How does a small protein grip a surface where greasy side chains sit right beside charged ones? On this site of an antibiotic biosynthesis monooxygenase from Actinomycetes, helices and strands mix leucine, isoleucine and valine with aspartate, asparagine and glutamine. A binder must cover the hydrocarbon without leaving polar groups cut off from both water and hydrogen-bond partners. Every structure and outcome here is computed by a predictive model, not measured.

Target: MPTVVATIWPKAEHRQAVVDVFRAVVPKVHEEDGCELYALHEADDRLVLVEQWTSGDALQAHLDGPTIVELNAGLNGRTERQADVVIMSPVPLGDPGKGVVVG

Starting nanobody: EVQLVESGGGLVQPGGSLRLSCTTSTSLSNFYSLGWYRQAPGKQRELVASILGETITKYADSMKGRFTISRDNARNTVFLEMNNLTTEDTAVYYCNAKALYPPGPPSEYWGQGTQVTVSS

This is the structural model for those sequences.
């Protein structure tokens, strides 16, 4: 089950507009096959998605799919830099309820 | 513009091995998917192997553990190690990469292809 952390750096004047793009897109991503978690978080200068997918194939389909097209179109011109996308495998440690990302 | 350049193809005897290389003009970390496809004469292009992110690999069922995909981030290079080759592996092999660069849909890039010929 791949875990993804994606970081987006909105331009300060576009932060709310970027959040609004995610408001439209996130419910659609939650309906995609194999989406176990797709959760937007914010920090002072960035937004972070934490994602969990049932398989590499499910994640591949999402990344190739129409919600990514919609997201990219909505973010165009609104970010300071290219988004950072890290695709990871879990390293289960300790309590299973606390040592892996649950979705 | 992003460029993918394959090398390492050639003529090899059945049972032989080859390592294909694909060098990209930009960091491999810019691509969410890297892969190898092949096309034999009269057939459709088919997946051979791919890497999603850094570590999640997928292989076509027919490779039977003979092929290994890998990446070298320092050299911006993706490899396909092919072992125990048969005449059925004769094809043009293409490097493929997919990126999430805005704007618009995910961008897909292909190399020019490198010929692999397995013949006695």
């Amino acid at each position: 089950m791949p875990t993804v952390v994606a970081t987006i750096w909105p331009k300060a004047e576009h932060r709310q507009a970027v959040v609004d793009v995610f408001r439209a897109v996130v419910p659609k991503v939650h309906e995609e096959d194999g989406c176990e978690l797709y959760a937007l978080h914010e920090a002072d200068d960035r937004l972070v998605l934490v994602e969990q997918w049932t398989s590499g194939d499910a994640l591949q389909a999402h990344l190739d799919g129409p919600t990514i097209v919609e997201l990219n179109a909505g973010l165009n011109g609104r970010t300071e830099r290219q988004a950072d996308v890290v695709i990871m495998s879990p390293v289960p440690l300790g309590d299973p309820g606390k040592g892996v990302v649950v979705g | 513009e992003v460029q993918l350049v394959e090398s390492g193809g050639g003529l090899v005897q059945p049972g032989g091995s080859l390592r294909l290389s694909c060098t990209t003009s930009t960091s491999l970390s810019n691509f969410y998917s890297l892969g190898w496809y092949r096309q034999a004469p009269g057939k459709q292009r088919e997946l051979v192997a791919s890497i999603l992110g850094e570590t999640i690999t997928k292989y076509a069922d027919s490779m039977k553990g003979r092929f290994t995909i890998s990446r070298d981030n320092a050299r911006n290079t993706v490899f396909l190690e092919m072992n125990n080759l048969t005449t059925e592996d004769t094809a043009v092999y293409y490097c493929n990469a997919k990126a999430l660069y805005p704007p618009g849909p995910p961008s897909e890039y292909w190399g020019q292809g490198t010929q692999v010929t397995v013949s006695s």

Numbering runs sequentially along each chain and follows no antibody scheme. The binder uses three loops: CDR1 meets target Leu63 and Asp64, CDR2 lies near Gly56 and Ile87, and CDR3 reaches Ile68, Asn72 and Gln82.

## Trial 1: Tyr32Phe

Binder Tyr32, in CDR1, rests against target Leu63 and hydrogen-bonds to Asp64. Tyr32Phe removes its hydroxyl and underperforms the baseline, the best design so far, in silico. The ring still meets Leu63, but the Asp64 bond is gone, a loss that new contacts elsewhere apparently cannot repay.

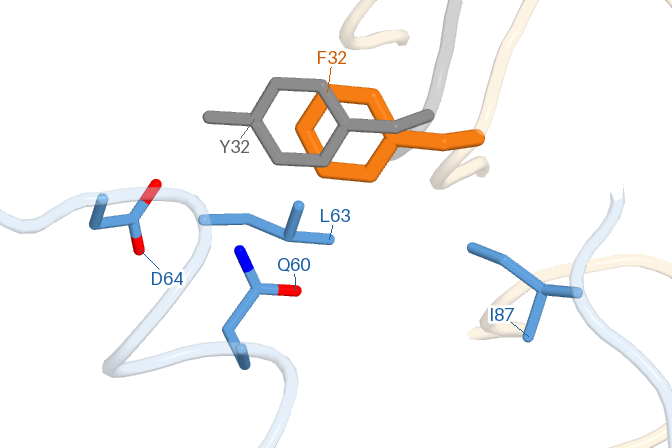
Tyr32Phe, with the old side chain gray, the new one orange, and target Gln60, Leu63, Asp64 and Ile87 blue. Each close-up shows one of several predicted models, with close polar atoms joined by dashes; some don't hold up in repeat predictions, and the text doesn't count them.

## Trial 2: Gly53Ile

In CDR2, Gly53 only grazes target Ile87. Gly53Ile adds a branched hydrophobic side chain, and the design underperforms by a wide margin. No reliable pose emerges, so contacts cannot explain the result.

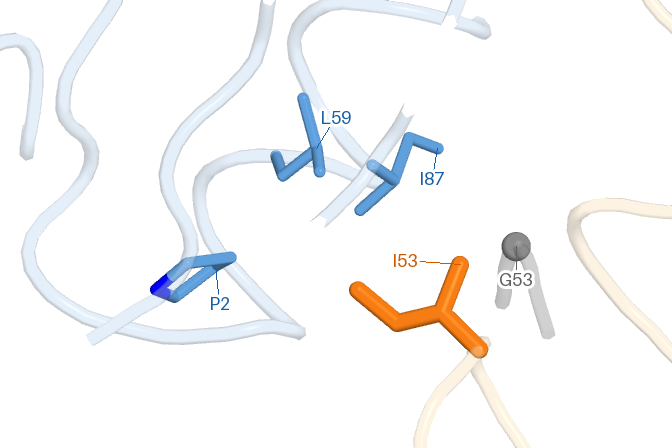
Gly53Ile beside target Pro2, Leu59 and Ile87.

## Trial 3: Ile56Val

Ile56Val trims one carbon from a CDR2 residue that leans on target Pro2. It heavily underperforms the baseline. Valine still reaches Pro2, and contacts even appear elsewhere, which leaves the drop unexplained.

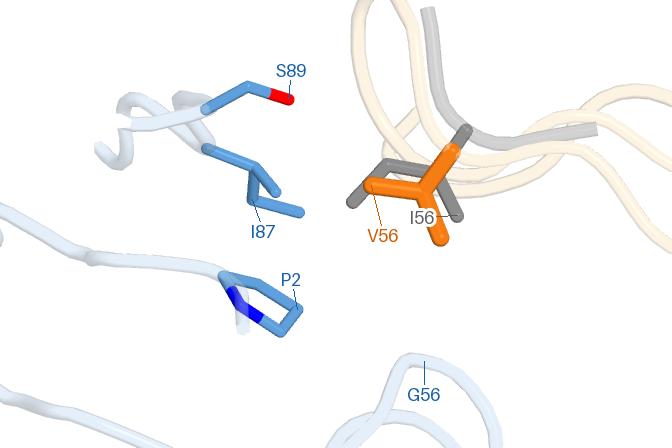
Ile56Val with target Pro2, Gly56, Ile87 and Ser89.

## Trial 4: Gly53Met

Gly53Met places a long, flexible side chain where glycine skims target Ile87. The mutant falls far below the baseline in silico and cannot be placed with confidence. Methionine is unbranched, so branching alone is unlikely to be the trouble here.

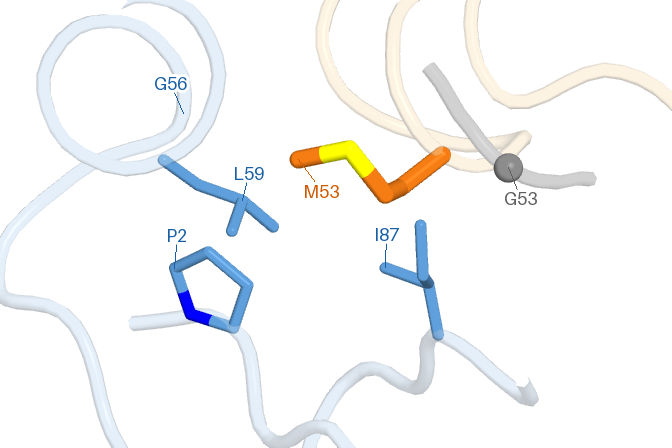
Gly53Met near target Pro2, Gly56, Leu59 and Ile87.

## Trial 5: Gly53Leu

Gly53Leu puts leucine at the same spot on the edge of target Ile87. It underperforms, though less severely. Leucine does pack against Ile87, and CDR3 picks up target Leu75 and Ala83, suggesting that replacing glycine costs more than the added packing returns.

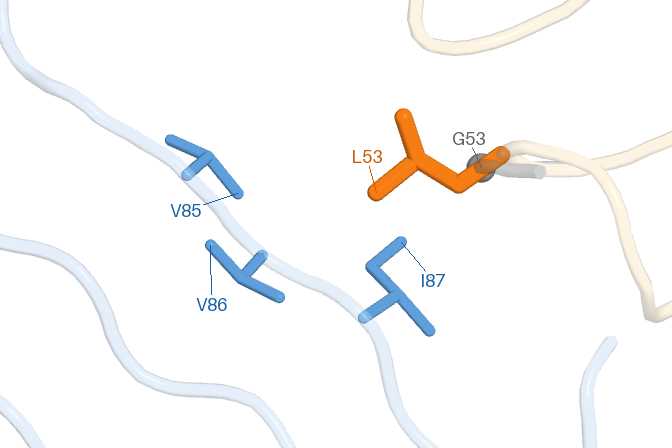
Gly53Leu alongside target Val85, Val86 and Ile87.

## Trial 6: Gly53Trp

With Gly53Trp, the largest side chain replaces glycine's faint touch on target Ile87. This design underperforms badly, and its pose is uncertain. Taken together, the four substitutions suggest that the loop lacks room here or needs a backbone shape that glycine adopts most easily.

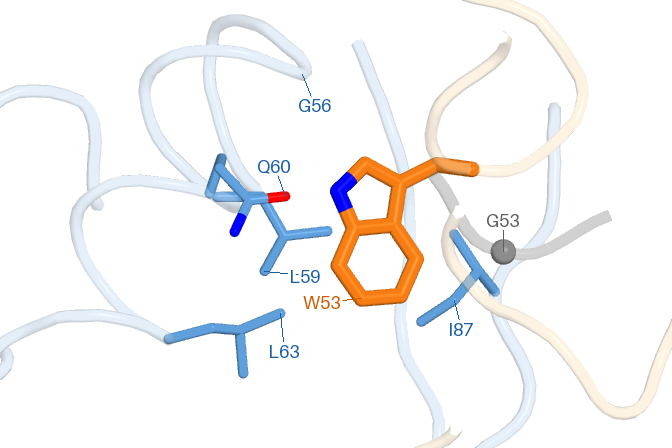
Gly53Trp among target Gly56, Leu59, Gln60, Leu63 and Ile87.

## Trial 7: Leu100Asn

Leu100, in CDR3, brushes target Leu63, Ile68, Asn72 and Val85. Leu100Asn substitutes an amide of similar size and outperforms the starting design in silico, becoming the baseline.

Asn100 hydrogen-bonds to the Leu63 backbone, packs against Ile68 and bonds to Asn72 through its own backbone. Binder Tyr101 gains target Val85 and binder Pro102 gains Leu71 and Asn72, while contacts with target Ile87 and Asn76 lapse. Directional bonds may seat the loop better than a loosely fitting leucine does.

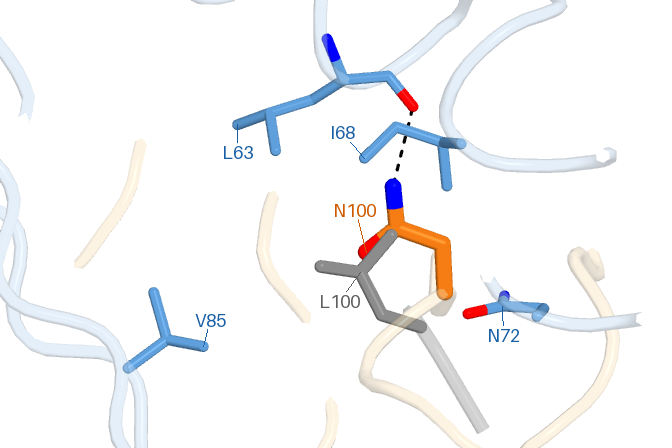
Leu100Asn with target Leu63, Ile68, Asn72 and Val85.

## Trial 8: Tyr32Phe with Asn100

Tyr32Phe is now applied to the new baseline, where tyrosine still contacts target Leu63 and Asp64. This time it underperforms by a large margin. The Asp64 bond disappears again, and CDR3 loses target Leu75 and Val69, although binder Leu52 regains Ile87. Two backgrounds now point to the hydroxyl as a useful partner for the carboxylate.

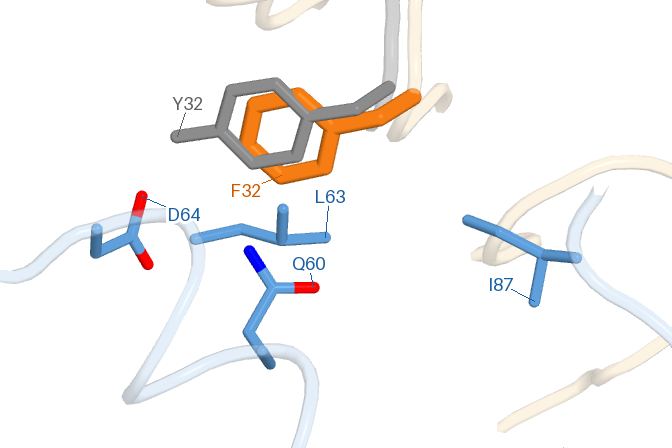
Tyr32Phe near target Gln60, Leu63, Asp64 and Ile87.

## Trial 9: Leu52Val

Leu52, in CDR2, lies across target Gly56, Leu59 and Gln60. Leu52Val shortens it, and the result greatly underperforms the baseline. Valine may be too short to reach this helix, but without a trustworthy pose that remains a guess.

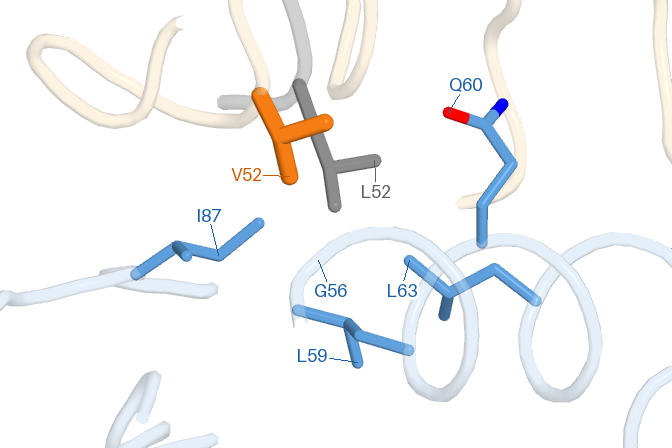
Leu52Val facing target Gly56, Leu59, Gln60, Leu63 and Ile87.

## Trial 10: Ser33Leu

Ser33, in CDR1, scarcely reaches target Gln60. Ser33Leu makes it larger and nonpolar. The mutant outperforms the baseline in silico and is carried forward. Leucine packs against Gln60, while binder Pro106 lets go of target Val69. Glutamine has a hydrocarbon stem beneath its amide, so a nonpolar neighbor can plausibly suit it.

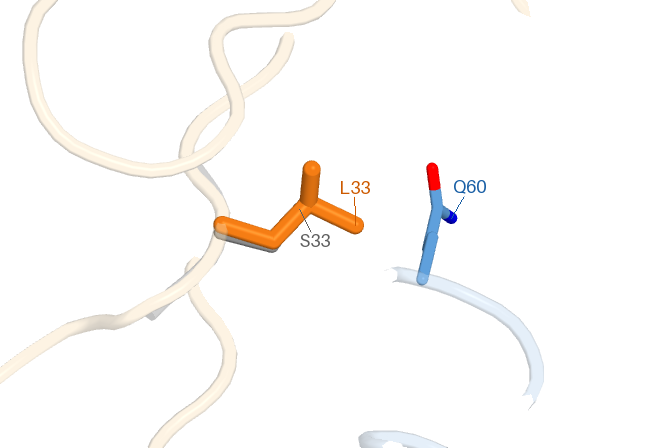
Ser33Leu next to target Gln60.

## Trial 11: Pro103Phe

In the current baseline, Pro103 of CDR3 sits against target Gln82. Pro103Phe exchanges it for an aromatic residue and underperforms. Phenylalanine contacts target Asn76 instead, and binder Tyr101 gains a backbone bond to Asn72 but loses Val85. Binder Asn100 loses Ile68 and Asn72, so the bulky ring may be displacing its neighbors.

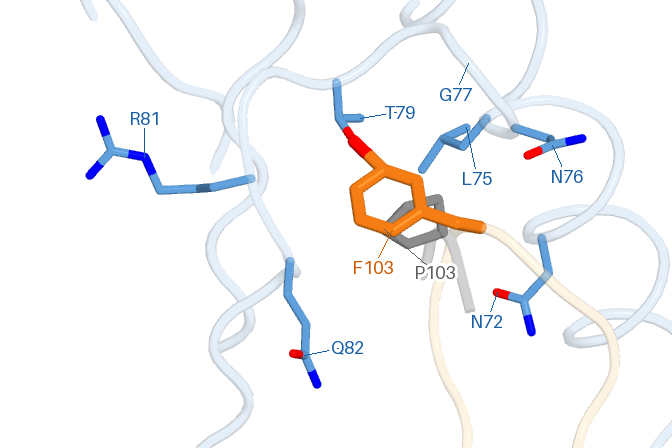
Pro103Phe with target residues including Asn72, Leu75, Asn76 and Gln82.

## Trial 12: Pro103Val

Pro103Val puts a small branched residue in place of the same proline on target Gln82. In silico it outperforms the baseline and takes its place.

Unlike proline, valine has a backbone NH to donate, which may explain its new backbone hydrogen bond to target Asn72. In CDR1, Asn30 now packs on and bonds to target Gln82, and Tyr32 adds a bond to the Leu63 backbone. Binder Asn100 gives up Leu63, Ile68 and Asn72, so the gain probably reflects a wider resettling of the loops.

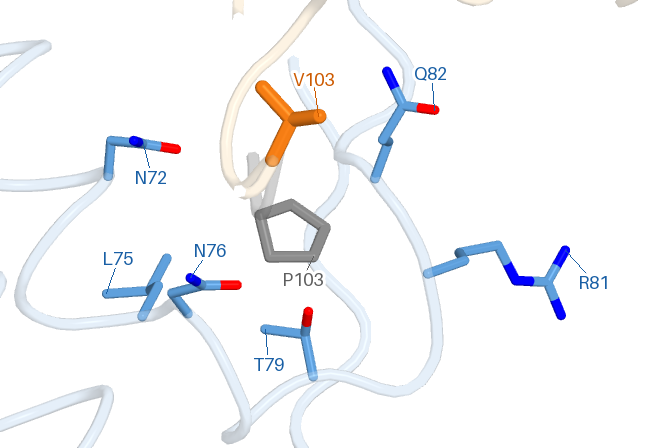
Pro103Val beside target Asn72, Leu75, Asn76, Thr79, Arg81 and Gln82.

## Trial 13: Tyr101Lys

Tyr101, in CDR3, now nestles among target Ile68, Leu71, Asn72, Leu75 and Ala83, with a backbone-to-backbone bond to Ala83. Tyr101Lys trades the ring for a charged chain, and the design underperforms. The pose shifts, lysine makes only a backbone bond to Asn72, and the new CDR1 contacts vanish. This largely hydrophobic patch probably suits a ring better than a charge.

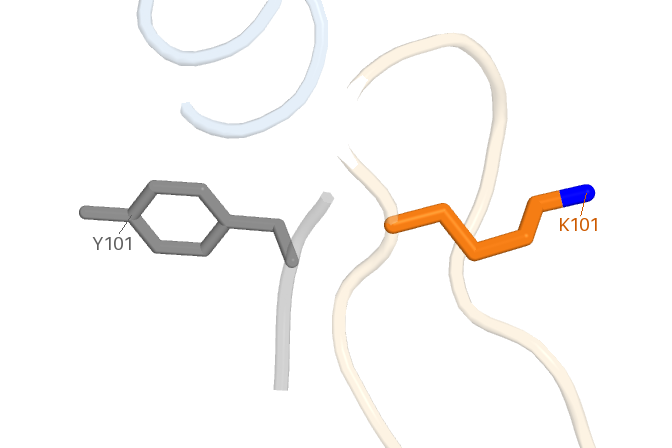
Tyr101Lys, with the old binder laid onto the new pose and no target residue near enough to draw.

## Trial 14: Val103Thr

Binder Val103 bonds through its backbone to target Asn72. Val103Thr keeps the shape but turns a methyl into a hydroxyl, and it underperforms sharply. Threonine merely grazes target Asn76, and both the Asn72 bond and the new CDR1 contacts are lost. Alongside the phenylalanine result, this suggests a preference for a compact, nonpolar residue.

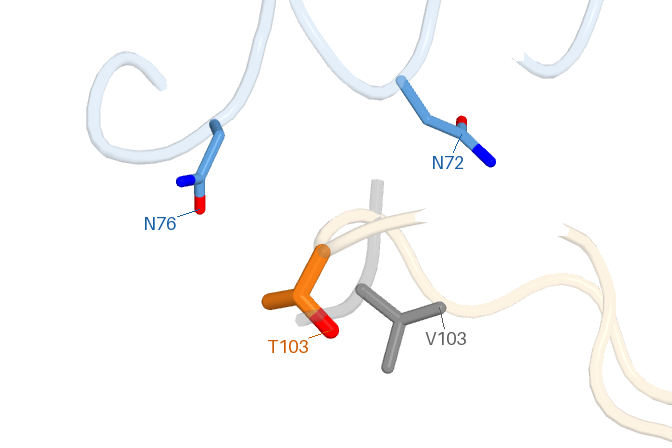
Val103Thr near target Asn72 and Asn76.

## Trial 15: Ile56Leu

Ile56Leu moves the branch point of the CDR2 side chain resting on target Pro2. The design roughly matches the baseline in silico, and isoleucine stays. Leucine keeps the Pro2 contact. Given the earlier valine result, size may matter more here than branching.

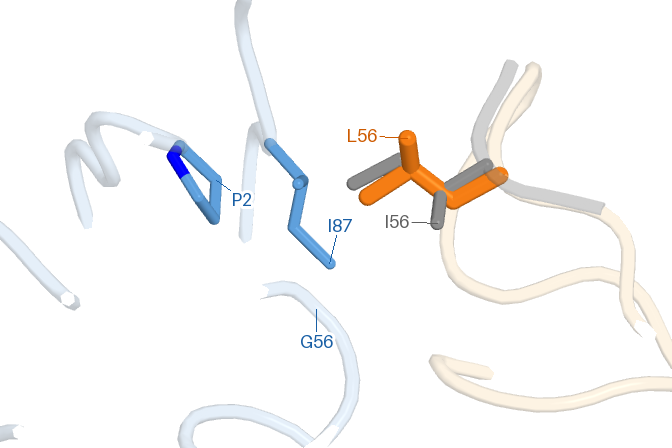
Ile56Leu with target Pro2, Gly56 and Ile87.

## Trial 16: Pro102Phe

Pro102, in CDR3, touches target Leu75, Asn76, Thr79 and Gln82. Pro102Phe enlarges it and frees its backbone, and the mutant underperforms by a long way. The ring keeps Leu75 but otherwise turns to target Ile8, Ile68, Leu71 and Ala83. Binder Asn30 and Asn100 lose their backbone bonds to Gln82, though Asn30 forms another bond to it. Phenylalanine may compete for the patch that Tyr101 covers, or proline may be needed to shape the loop.

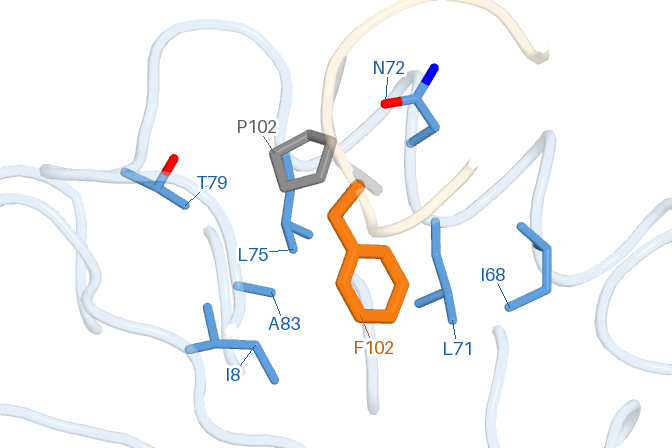
Pro102Phe among target Ile8, Ile68, Leu71, Leu75, Thr79 and Ala83.

## Trial 17: Ala99Gly

Ala99, in CDR3, makes only glancing contact with target Gln82. Removing its methyl with Ala99Gly gives a design that strongly underperforms. Glycine has no consistent contact, the pose moves, and binder Asn30 and Asn100 lose their bonds to target Gln82 and Ala83, respectively. Added flexibility probably unsettles the loop.

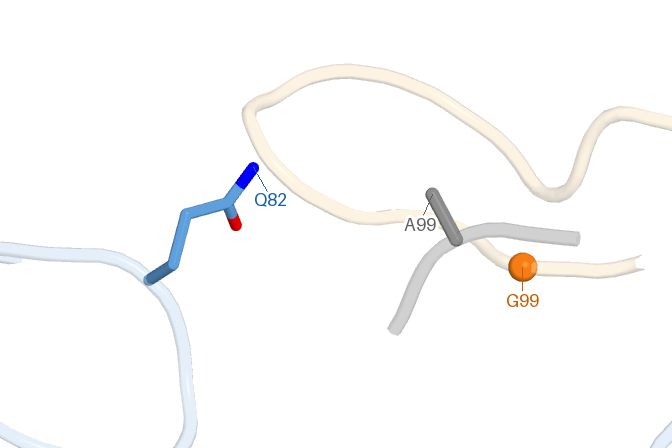
Ala99Gly near target Gln82.

## The resulting design

The best design combines Ser33Leu, Leu100Asn and Pro103Val. It far outperforms the starting nanobody in silico, and its interface is predicted with confidence.

Final nanobody: EVQLVESGGGLVQPGGSLRLSCTTSTSLSNFYLLGWYRQAPGKQRELVASILGETITKYADSMKGRFTISRDNARNTVFLEMNNLTTEDTAVYYCNAKANYPVGPPSEYWGQGTQVTVSS

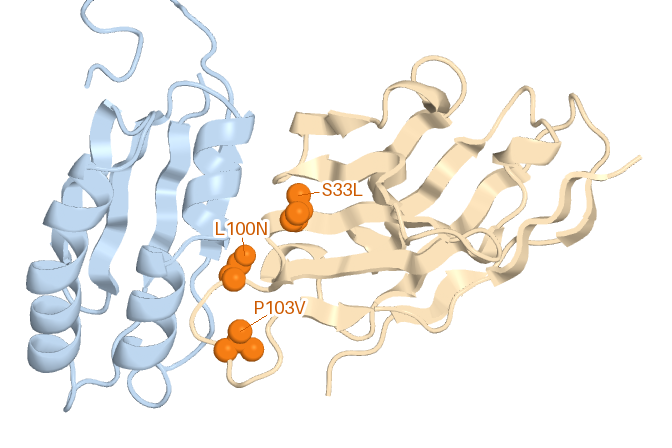
The final complex, with the target pale blue, the binder pale orange and the side chains changed from the start as orange spheres.

## What this target wants

The predictions favor a CDR3 that covers the hydrophobic patch around target Ile68, Leu71 and Leu75 with aromatic Tyr101 and rigid Pro102. Hydrogen bonds flank that pair: polar Asn100 ends up bonded to target Gln82 and Ala83, and compact, nonpolar Val103 offers its backbone to Asn72.

Along the helix from target Gly56 to Asp64, they favor leucines at binder positions 33 and 52 and a hydroxyl-bearing ring at 32. Binder position 56 takes isoleucine or leucine against target Pro2. Binder Lys58 and Lys98 form modelled salt bridges with Asp57 and Asp64, though no mutation tests their value.

For predicted binding, avoid shortening binder residues 52 or 56, removing the Tyr32 hydroxyl, or placing lysine at 101, phenylalanine at 102 or 103, or threonine at 103. Keep Gly53 and Ala99 as well: they hardly touch the target, but they appear to shape the loops that do.